# Designing a minibinder against a bacterial cupin

The target is a cupin from Gammaproteobacteria, possibly one domain of a larger protein. Its site combines a helical stretch, several strands and nearby loops.

Target sequence: MTSRHFSESAVVFKPDMACDVVPLTPELYQHLDERYDQFHRHALIALHNFTADWSTWEIHPHGDEMVFLVSGEIEFLLNTADGVETVLLNSSGSYVIVPKNTWHTARVKHAASCLFMTPGEGTLNADSPAG

Starting binder, a helical miniprotein of 69 residues: MTKRELLEELMKELRAFMKRNPGDEEVRRRARFMMWMLQRAVHAGDFVEGMTKEELERLVEQILERFKR

Backbone model:
Amino acid sequence: MTSRHFSESAVVFKPDMACDVVPLTPELYQHLDERYDQFHRHALIALHNFTADWSTWEIHPHGDEMVFLVSGEIEFLLNTADGVETVLLNSSGSYVIVPKNTWHTARVKHAASCLFMTPGEGTLNADSPAG
Amino acid sequence: MTKRELLEELMKELRAFMKRNPGDEEVRRRARFMMWMLQRAVHAGDFVEGMTKEELERLVEQILERFKR
């Protein structure tokens, strides 16, 4: 058993709570949905480094997403029934839970490194939260 | 064309593809999943940073060919 780094691999949590380590390769991105049952009851765990605002909004209809700040600063905008709520992460170790069926996006002034635990089934992207 | 611009054009093509295929749920589901993965690559750029522009161009072609089948 050896240590691993999220710059080289992601992790898929399967419905039975077993994990797969998946190398980050272009071919993986093409076939991940087929390999993991369209992410029905699966979660993808991956580290992402941002240097710019997200260009679209995202929604996960079948589960909550956790976003954990490793370093830097990032502002999440969550489209809720009470309006768009802003959640600033600027302290390493801070995190936010994005509830299922919540359109969200992010603003990044300089840089942020975040670990995501994402319930991938049915994920949609759109230019606005009208969906 | 930059690597980010190539990925954004691919996402635009996938959105157009889904609009042209409103009744094919399997095709639309595959396109939505691919768009999710690409969105992460556009925003984060993690594995794209290690690719040459030529390697990314080949990946874009491979992805588009999947949806033509």

All structures here are computed, and every verdict on binding comes from assessing those models rather than from an experiment. Each variant is made from the running best and compared with it. Mutations always refer to the binder, and target residues are marked as such.

## Helix 2 and its neighbours

What does Met34→Ala/Ala44→Pro, both in helix 2, do?

Prediction: affinity is about the same, and the starting design stays. Met34 lies against target Gln30, and Ala44 against target His48 and Phe50. Alanine shortens the first side chain and proline can strain a helix, but the variant cannot be placed reliably, so the tie says little about either position.

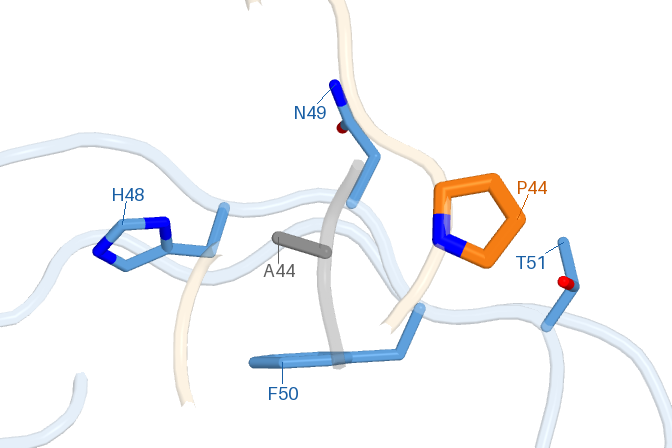
Ala44→Pro, overlaid on the earlier pose near target His48 and Phe50, with the old side chain gray, the new one orange and target residues blue. Each close-up shows one of several predicted models, with close polar atoms joined by dashes; some don't hold up in repeat predictions, and the text doesn't count them.

How does Arg40→Gln/Ile63→His, in helices 2 and 4, compare?

Prediction: this is a poorer binder. Arg40 forms salt bridges with target Glu58 and Glu65 and hydrogen bonds with target His48 and Thr118, while Ile63 rests on target Gln30. Neutral glutamine cannot form salt bridges, a plausible cost, though the variant's pose is uncertain and His63 may contribute.

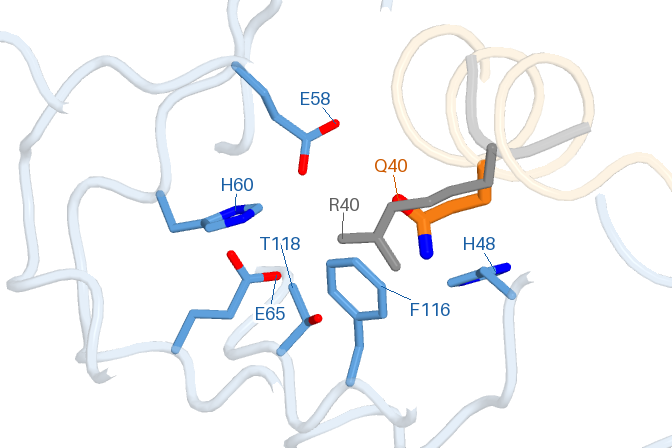
Arg40→Gln near target His48, Glu58, Glu65 and Thr118.

What about Asp46→Thr/Ile63→Val, in helices 3 and 4?

Prediction: affinity is essentially unchanged, and neither mutation is kept. Thr46 gives up the aspartate's hydrogen bond to target His48, and the shorter Val63 only grazes target Gln30. Neither original contact seems essential in this design.

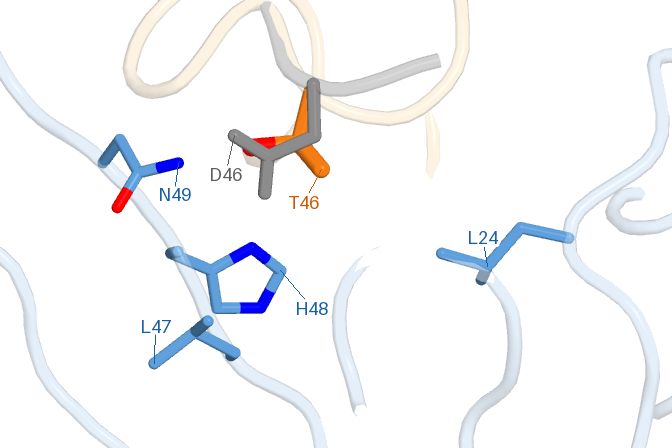
Asp46→Thr beside target Leu47, His48 and Asn49.

Does Met37→Leu/Ala44→Met, within helix 2, make a difference?

Prediction: the variant is on a par with the starting design, which stays. Leu37 keeps the contact with target Tyr29 and adds target Leu32. Met44 holds target His48 but loses Phe50, and the binder's His43 drops its hydrogen bond to the backbone of target Ser55. Gains and losses may cancel.

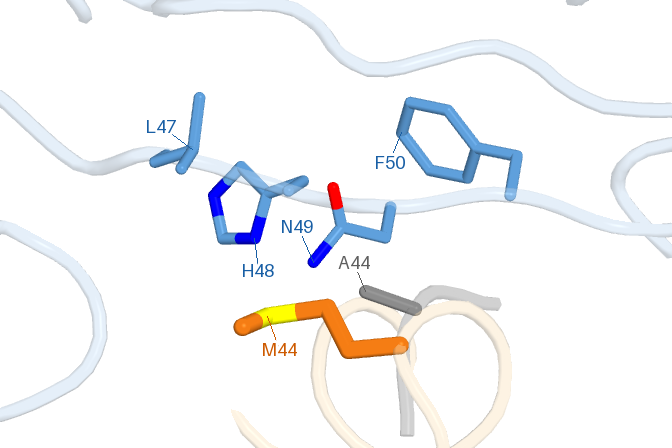
Ala44→Met beside target His48 and Phe50.

What follows from Arg29→Ser/Arg40→Lys in the same helix?

Prediction: affinity holds level, so the running best is unchanged. Ser29 keeps little of the arginine's contact with target Gln38. Lys40 loses the hydrogen bonds and the bridge to target Glu65, but still pairs with target Glu58 and lies along target His48, Trp54 and Phe116. Retaining a positive charge may be what makes this tolerable.

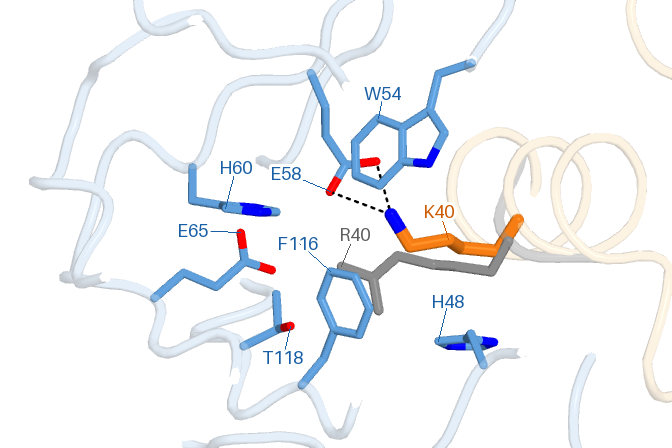
Arg40→Lys among target His48, Trp54, Glu58 and Phe116.

How does Ala44→Gln/Gln62→Tyr, in helices 2 and 4, fare?

Prediction: it is a comparable binder and is not adopted. Gln44 trades contact with target Phe50 for a hydrogen bond to the backbone of target Leu47. Tyr62 settles against target Gln30 and hydrogen-bonds to target Asp33. Meanwhile, the binder's Arg30 loses its salt bridge to target Glu34 and His43 its bond to target Ser55, perhaps offsetting the additions.

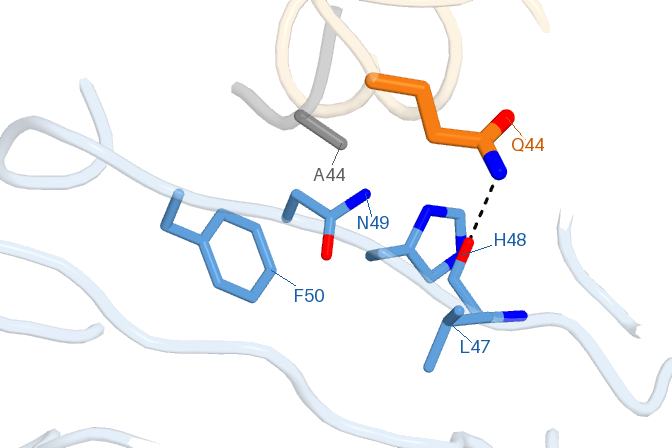
Ala44→Gln near target Leu47, His48 and Phe50.

## Along the face of helix 2

What happens with Trp36→Ser/Ala44→Pro/Leu59→Val/Ile63→Arg, spread over helices 2 and 4?

Prediction: affinity is lower. Trp36 spreads its ring across target Leu44, Glu58, His60, Thr118, Gly120 and Thr123, a surface serine is too small to cover. That is a likely cause, but no dependable pose emerges, and the other mutations also alter contacting residues, including Leu59 against target Pro26 and Gln30.

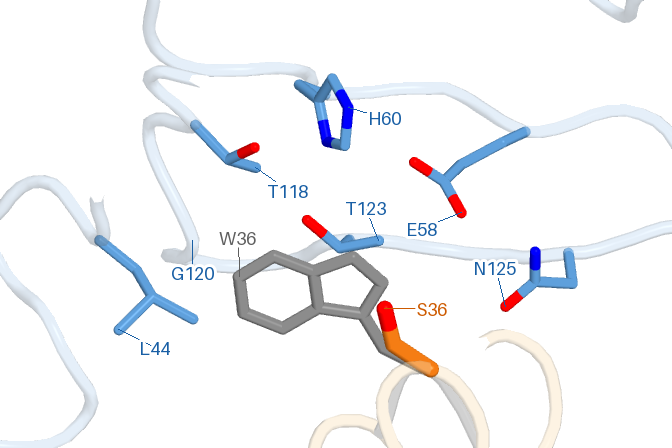
Trp36→Ser near target Leu44, Glu58, His60 and Thr118.

What is the effect of Arg29→Lys/His43→Ala, both in helix 2?

Prediction: affinity stays much the same, as does the running best. Lys29 has no lasting contact with the target. Ala43 still meets target Phe50 and Trp54 but lacks the hydrogen bond to the target's Ser55 backbone. The histidine ring appears dispensable here.

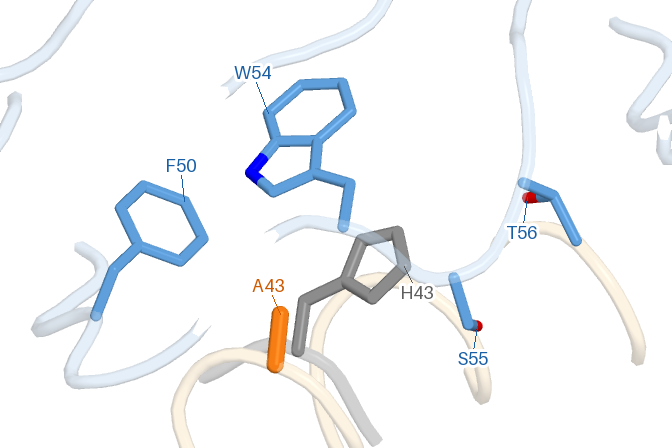
His43→Ala beside target Phe50, Trp54 and Ser55.

Where does Arg29→Lys/Arg32→Asn/Asp46→Glu/Phe47→Val, across helices 2 and 3, leave the design?

Prediction: it ties with the running best and is set aside. Originally, Arg32 leans on target Leu124, and Phe47 on target Pro26 and Tyr29. Both replacements are shorter, while Glu46 extends an acidic side chain. With the variant's placement unresolved, the contacts cannot explain the tie.

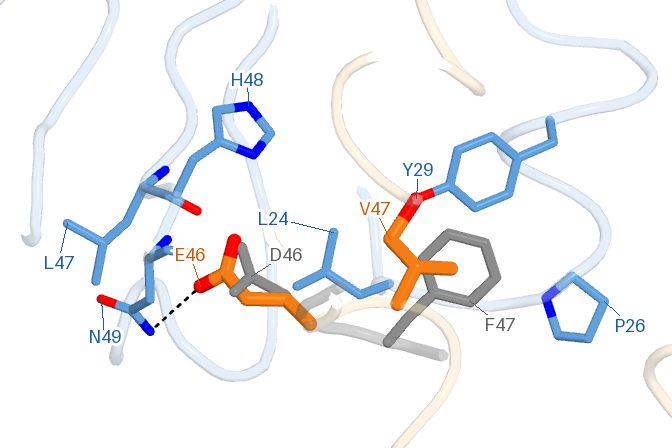
Asp46→Glu and Phe47→Val near target Pro26, Tyr29 and His48.

And Arg32→Asn/Trp36→Gly, a turn apart in helix 2?

Prediction: the variant is a poorer binder. Glycine removes the ring that covers target His60 and Thr118, and it also tends to loosen helices. The pose is uncertain, but Asn32 has already appeared in a variant with no net loss, so suspicion falls mainly on losing Trp36.

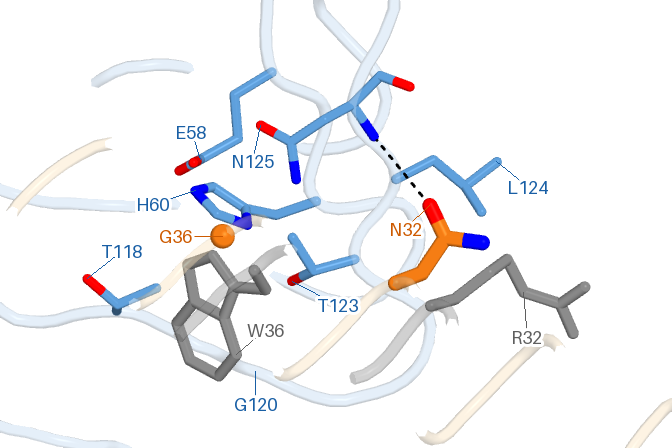
Trp36→Gly and Arg32→Asn near target His60, Thr118 and Leu124.

What comes of Arg29→Gly/His43→Asp, also in helix 2?

Prediction: affinity is higher, and this becomes the running best. Gly29 hardly reaches target Gln38. Asp43 leaves target Phe50 but keeps contact with target Trp54 and the hydrogen bond to the Ser55 backbone, adding another to that serine's side chain. A compact carboxylate plausibly suits these donors, although its effect is not separated from that of Gly29.

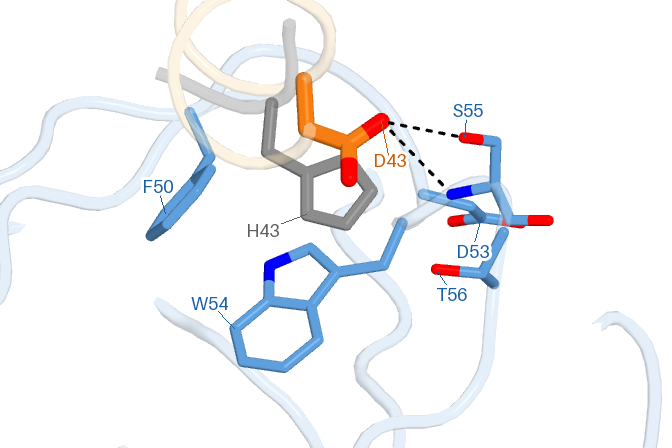
His43→Asp beside target Phe50, Trp54 and Ser55.

How does the design respond to Glu26→Tyr/Arg40→Glu in that helix?

Prediction: affinity is much lower. Glu26 has no stable target contact, whereas Arg40 now lies along target His48, Trp54 and Phe116 and pairs with target Glu58. Glutamate would put like charges together. Repulsion is a reasonable inference, though the variant yields no trustworthy pose to confirm it.

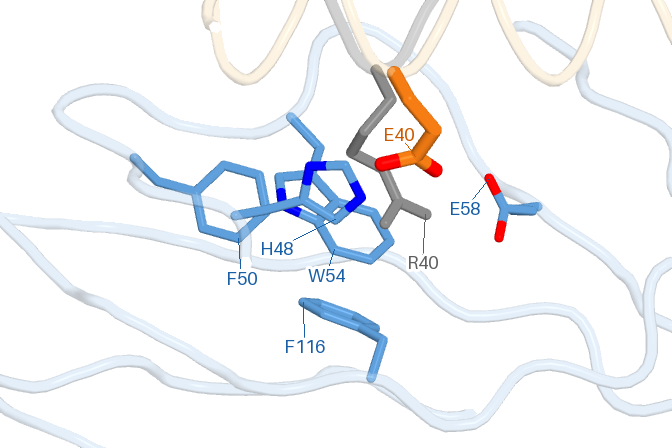
Arg40→Glu near target His48, Trp54, Glu58 and Phe116.

## Helix 4 and the end of helix 2

What does Met51→His/Glu55→Gln/Leu59→Met/Arg66→Ser, in helix 4 and the loop before it, do?

Prediction: this is a much better binder and the new running best. His51 keeps the contact with target Pro26, adds target Thr25 and hydrogen-bonds to the backbone of target Leu24. Gln55 newly reaches target Pro26, and Met59 stays on that proline while shifting from target Gln30 to Tyr29. Ser66 gives up the arginine's bonds to target Gln30 and Glu34. A closer fit around the proline may outweigh that loss, but no single mutation can be credited.

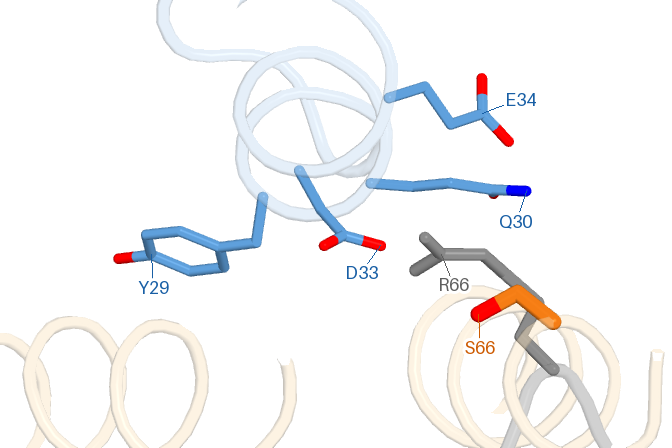
Arg66→Ser near target Gln30, Asp33 and Glu34.

What about Arg30→His/Asp43→Tyr, back in helix 2?

Prediction: affinity is far lower. Arg30's salt bridge, now with target Asp33, gives way to a hydrogen bond from histidine. Tyr43 keeps the hydrogen bonds to target Ser55 and adds contact with target Phe50 and Asp53. The extra surface evidently does not compensate, and losing the charge at either position could be responsible.

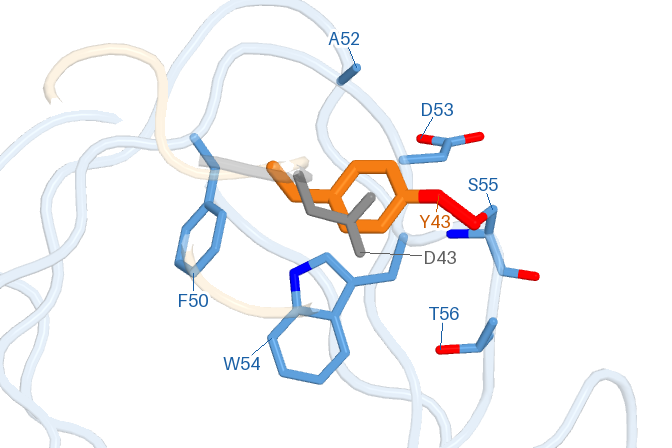
Asp43→Tyr among target Phe50, Asp53, Trp54 and Ser55.

How does Asp43→His/Met59→Ile, in helices 2 and 4, compare?

Prediction: it is a much poorer binder. His43 also retains the hydrogen bonds to target Ser55, while the branched Ile59 touches target Pro26 but loses Tyr29. The modest contact changes do not explain so large a drop. If position 43 is responsible, aspartate's charge or size may matter beyond its hydrogen bonds.

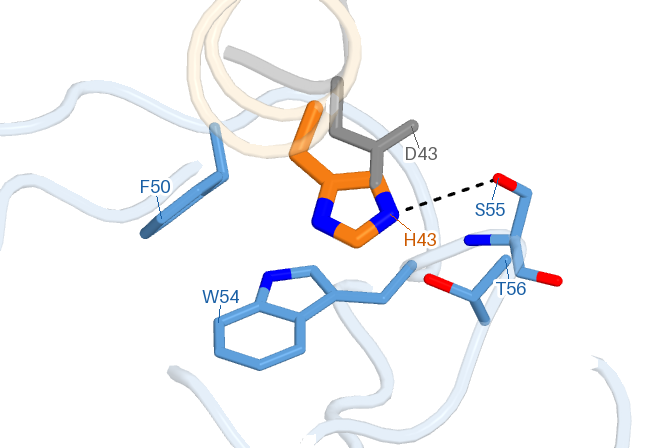
Asp43→His beside target Phe50, Trp54 and Ser55.

## Helices 2 and 3

What happens with Gln39→Tyr/Gly50→Lys, one in each helix?

Prediction: affinity is higher, and both mutations are carried forward. Gln39 now touches just target Asn125, whereas the broader Tyr39 also covers target Thr56. Gly50 has no steady contact, but lysine reaches a salt bridge with target Glu8, hydrogen-bonds to the backbone of target Ser7 and lies against target Leu24. Either extension of the interface could account for the gain.

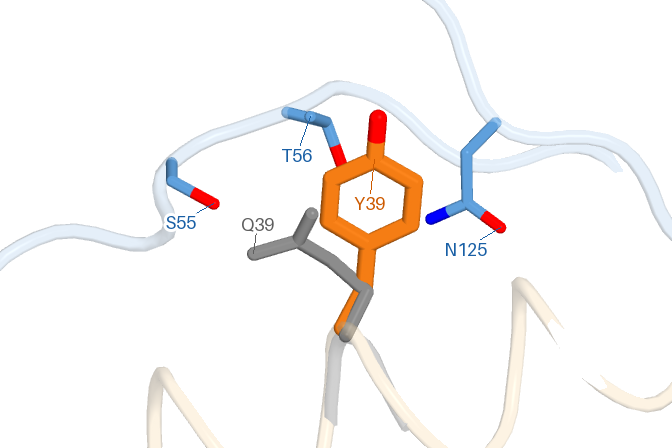
Gln39→Tyr near target Ser55, Thr56 and Asn125.

What follows from Leu38→Tyr/Lys50→Arg in the same helices?

Prediction: affinity falls steeply. Leu38 sits against target Tyr29, a contact the bulkier tyrosine does not maintain. Arg50 keeps the interactions with target Ser7 and Leu24 but loses the salt bridge to target Glu8 despite its positive charge. Side-chain shape may matter at both positions.

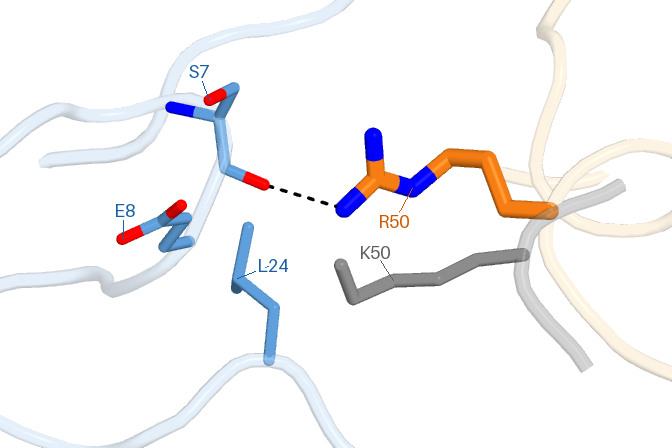
Lys50→Arg near target Ser7, Glu8 and Leu24.

How does Asp43→Ile/Asp46→Ser/Phe47→Ala/Ser66→Val, reaching into helix 4, fare?

Prediction: the variant is a far poorer binder. Nonpolar Ile43 cannot hydrogen-bond to target Ser55, and Ser46 loses the bonds that Asp46 now makes to target Asn49. Phe47 covers target Thr25, Pro26, Leu28 and Tyr29, whereas alanine only brushes the tyrosine. Val66 makes no steady contact, though Ser66 made little. The polar and hydrophobic losses probably add up.

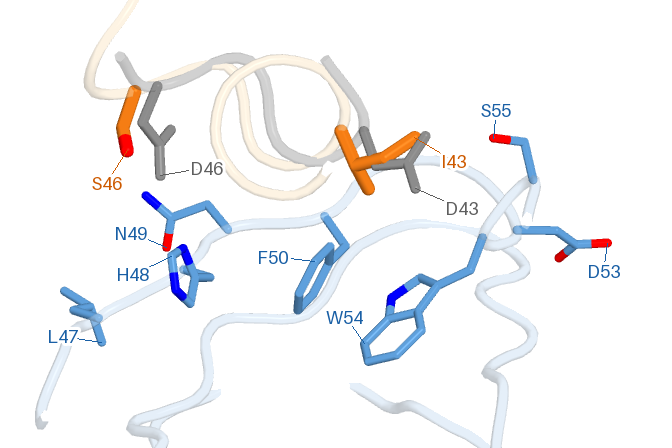
Asp43→Ile and Asp46→Ser near target Asn49, Trp54 and Ser55.

What is the effect of Arg30→Gln/Phe33→Leu/Leu38→Val/Arg40→Lys, all in helix 2?

Prediction: affinity is much lower. Gln30 loses the salt bridge to target Asp33, Leu33 slips off target Leu32, and Val38 no longer reaches target Tyr29. Lys40 still pairs with target Glu58 but loses target Trp54 and Phe116. Since lysine was tolerated there earlier, the drop may reflect the combined losses.

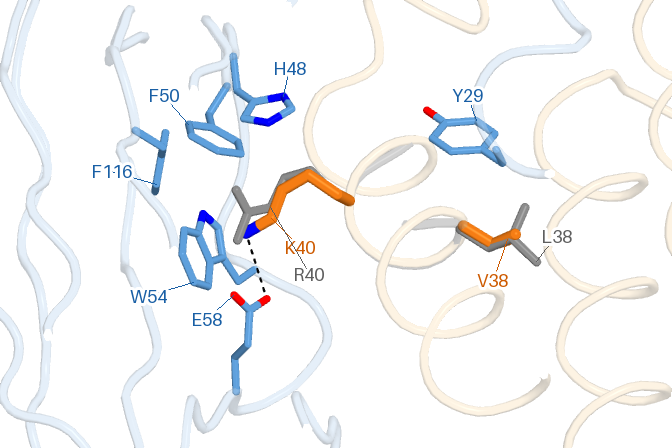
Arg40→Lys and Leu38→Val near target Tyr29, Trp54, Glu58 and Phe116.

## The whole interface

The overall best carries Arg29→Gly/Gln39→Tyr/His43→Asp/Gly50→Lys/Met51→His/Glu55→Gln/Leu59→Met/Arg66→Ser. Its predicted affinity is much higher than the starting design's, and its interface is modelled with confidence.

Final sequence: MTKRELLEELMKELRAFMKRNPGDEEVRGRARFMMWMLYRAVDAGDFVEKHTKEQLERMVEQILESFKR

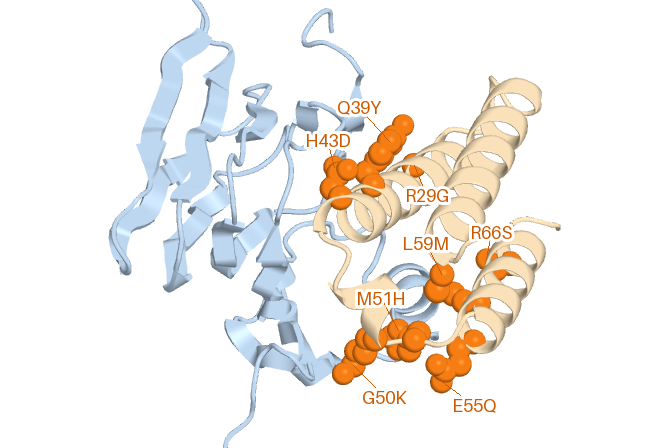
The final complex, with the target pale blue, the binder pale orange and side chains that differ from the start as orange spheres.

The predictions favor a helix 2 with a large aromatic, Trp36, over target His60 and Thr118, and a long positive side chain, Arg40, paired with target Glu58. They also favor a compact acid, Asp43, beside target Ser55, and retaining Arg30 opposite target Asp33.

On the target's helical stretch, the favored design sets the hydrophobic Phe33, Met37, Leu38 and Phe47 against target Tyr29 and Leu32, with His51, Gln55 and Met59 around target Pro26. At the edges, Tyr39 covers target Thr56, Asp46 hydrogen-bonds to target Asn49, and Lys50 pairs with target Glu8.

The predictions argue against shrinking Trp36, neutralizing or reversing the charge at 40, exchanging Asp43 for a ring or a hydrophobic residue, and disturbing Leu38 or Lys50. Because every variant combines mutations, each of these preferences remains an inference.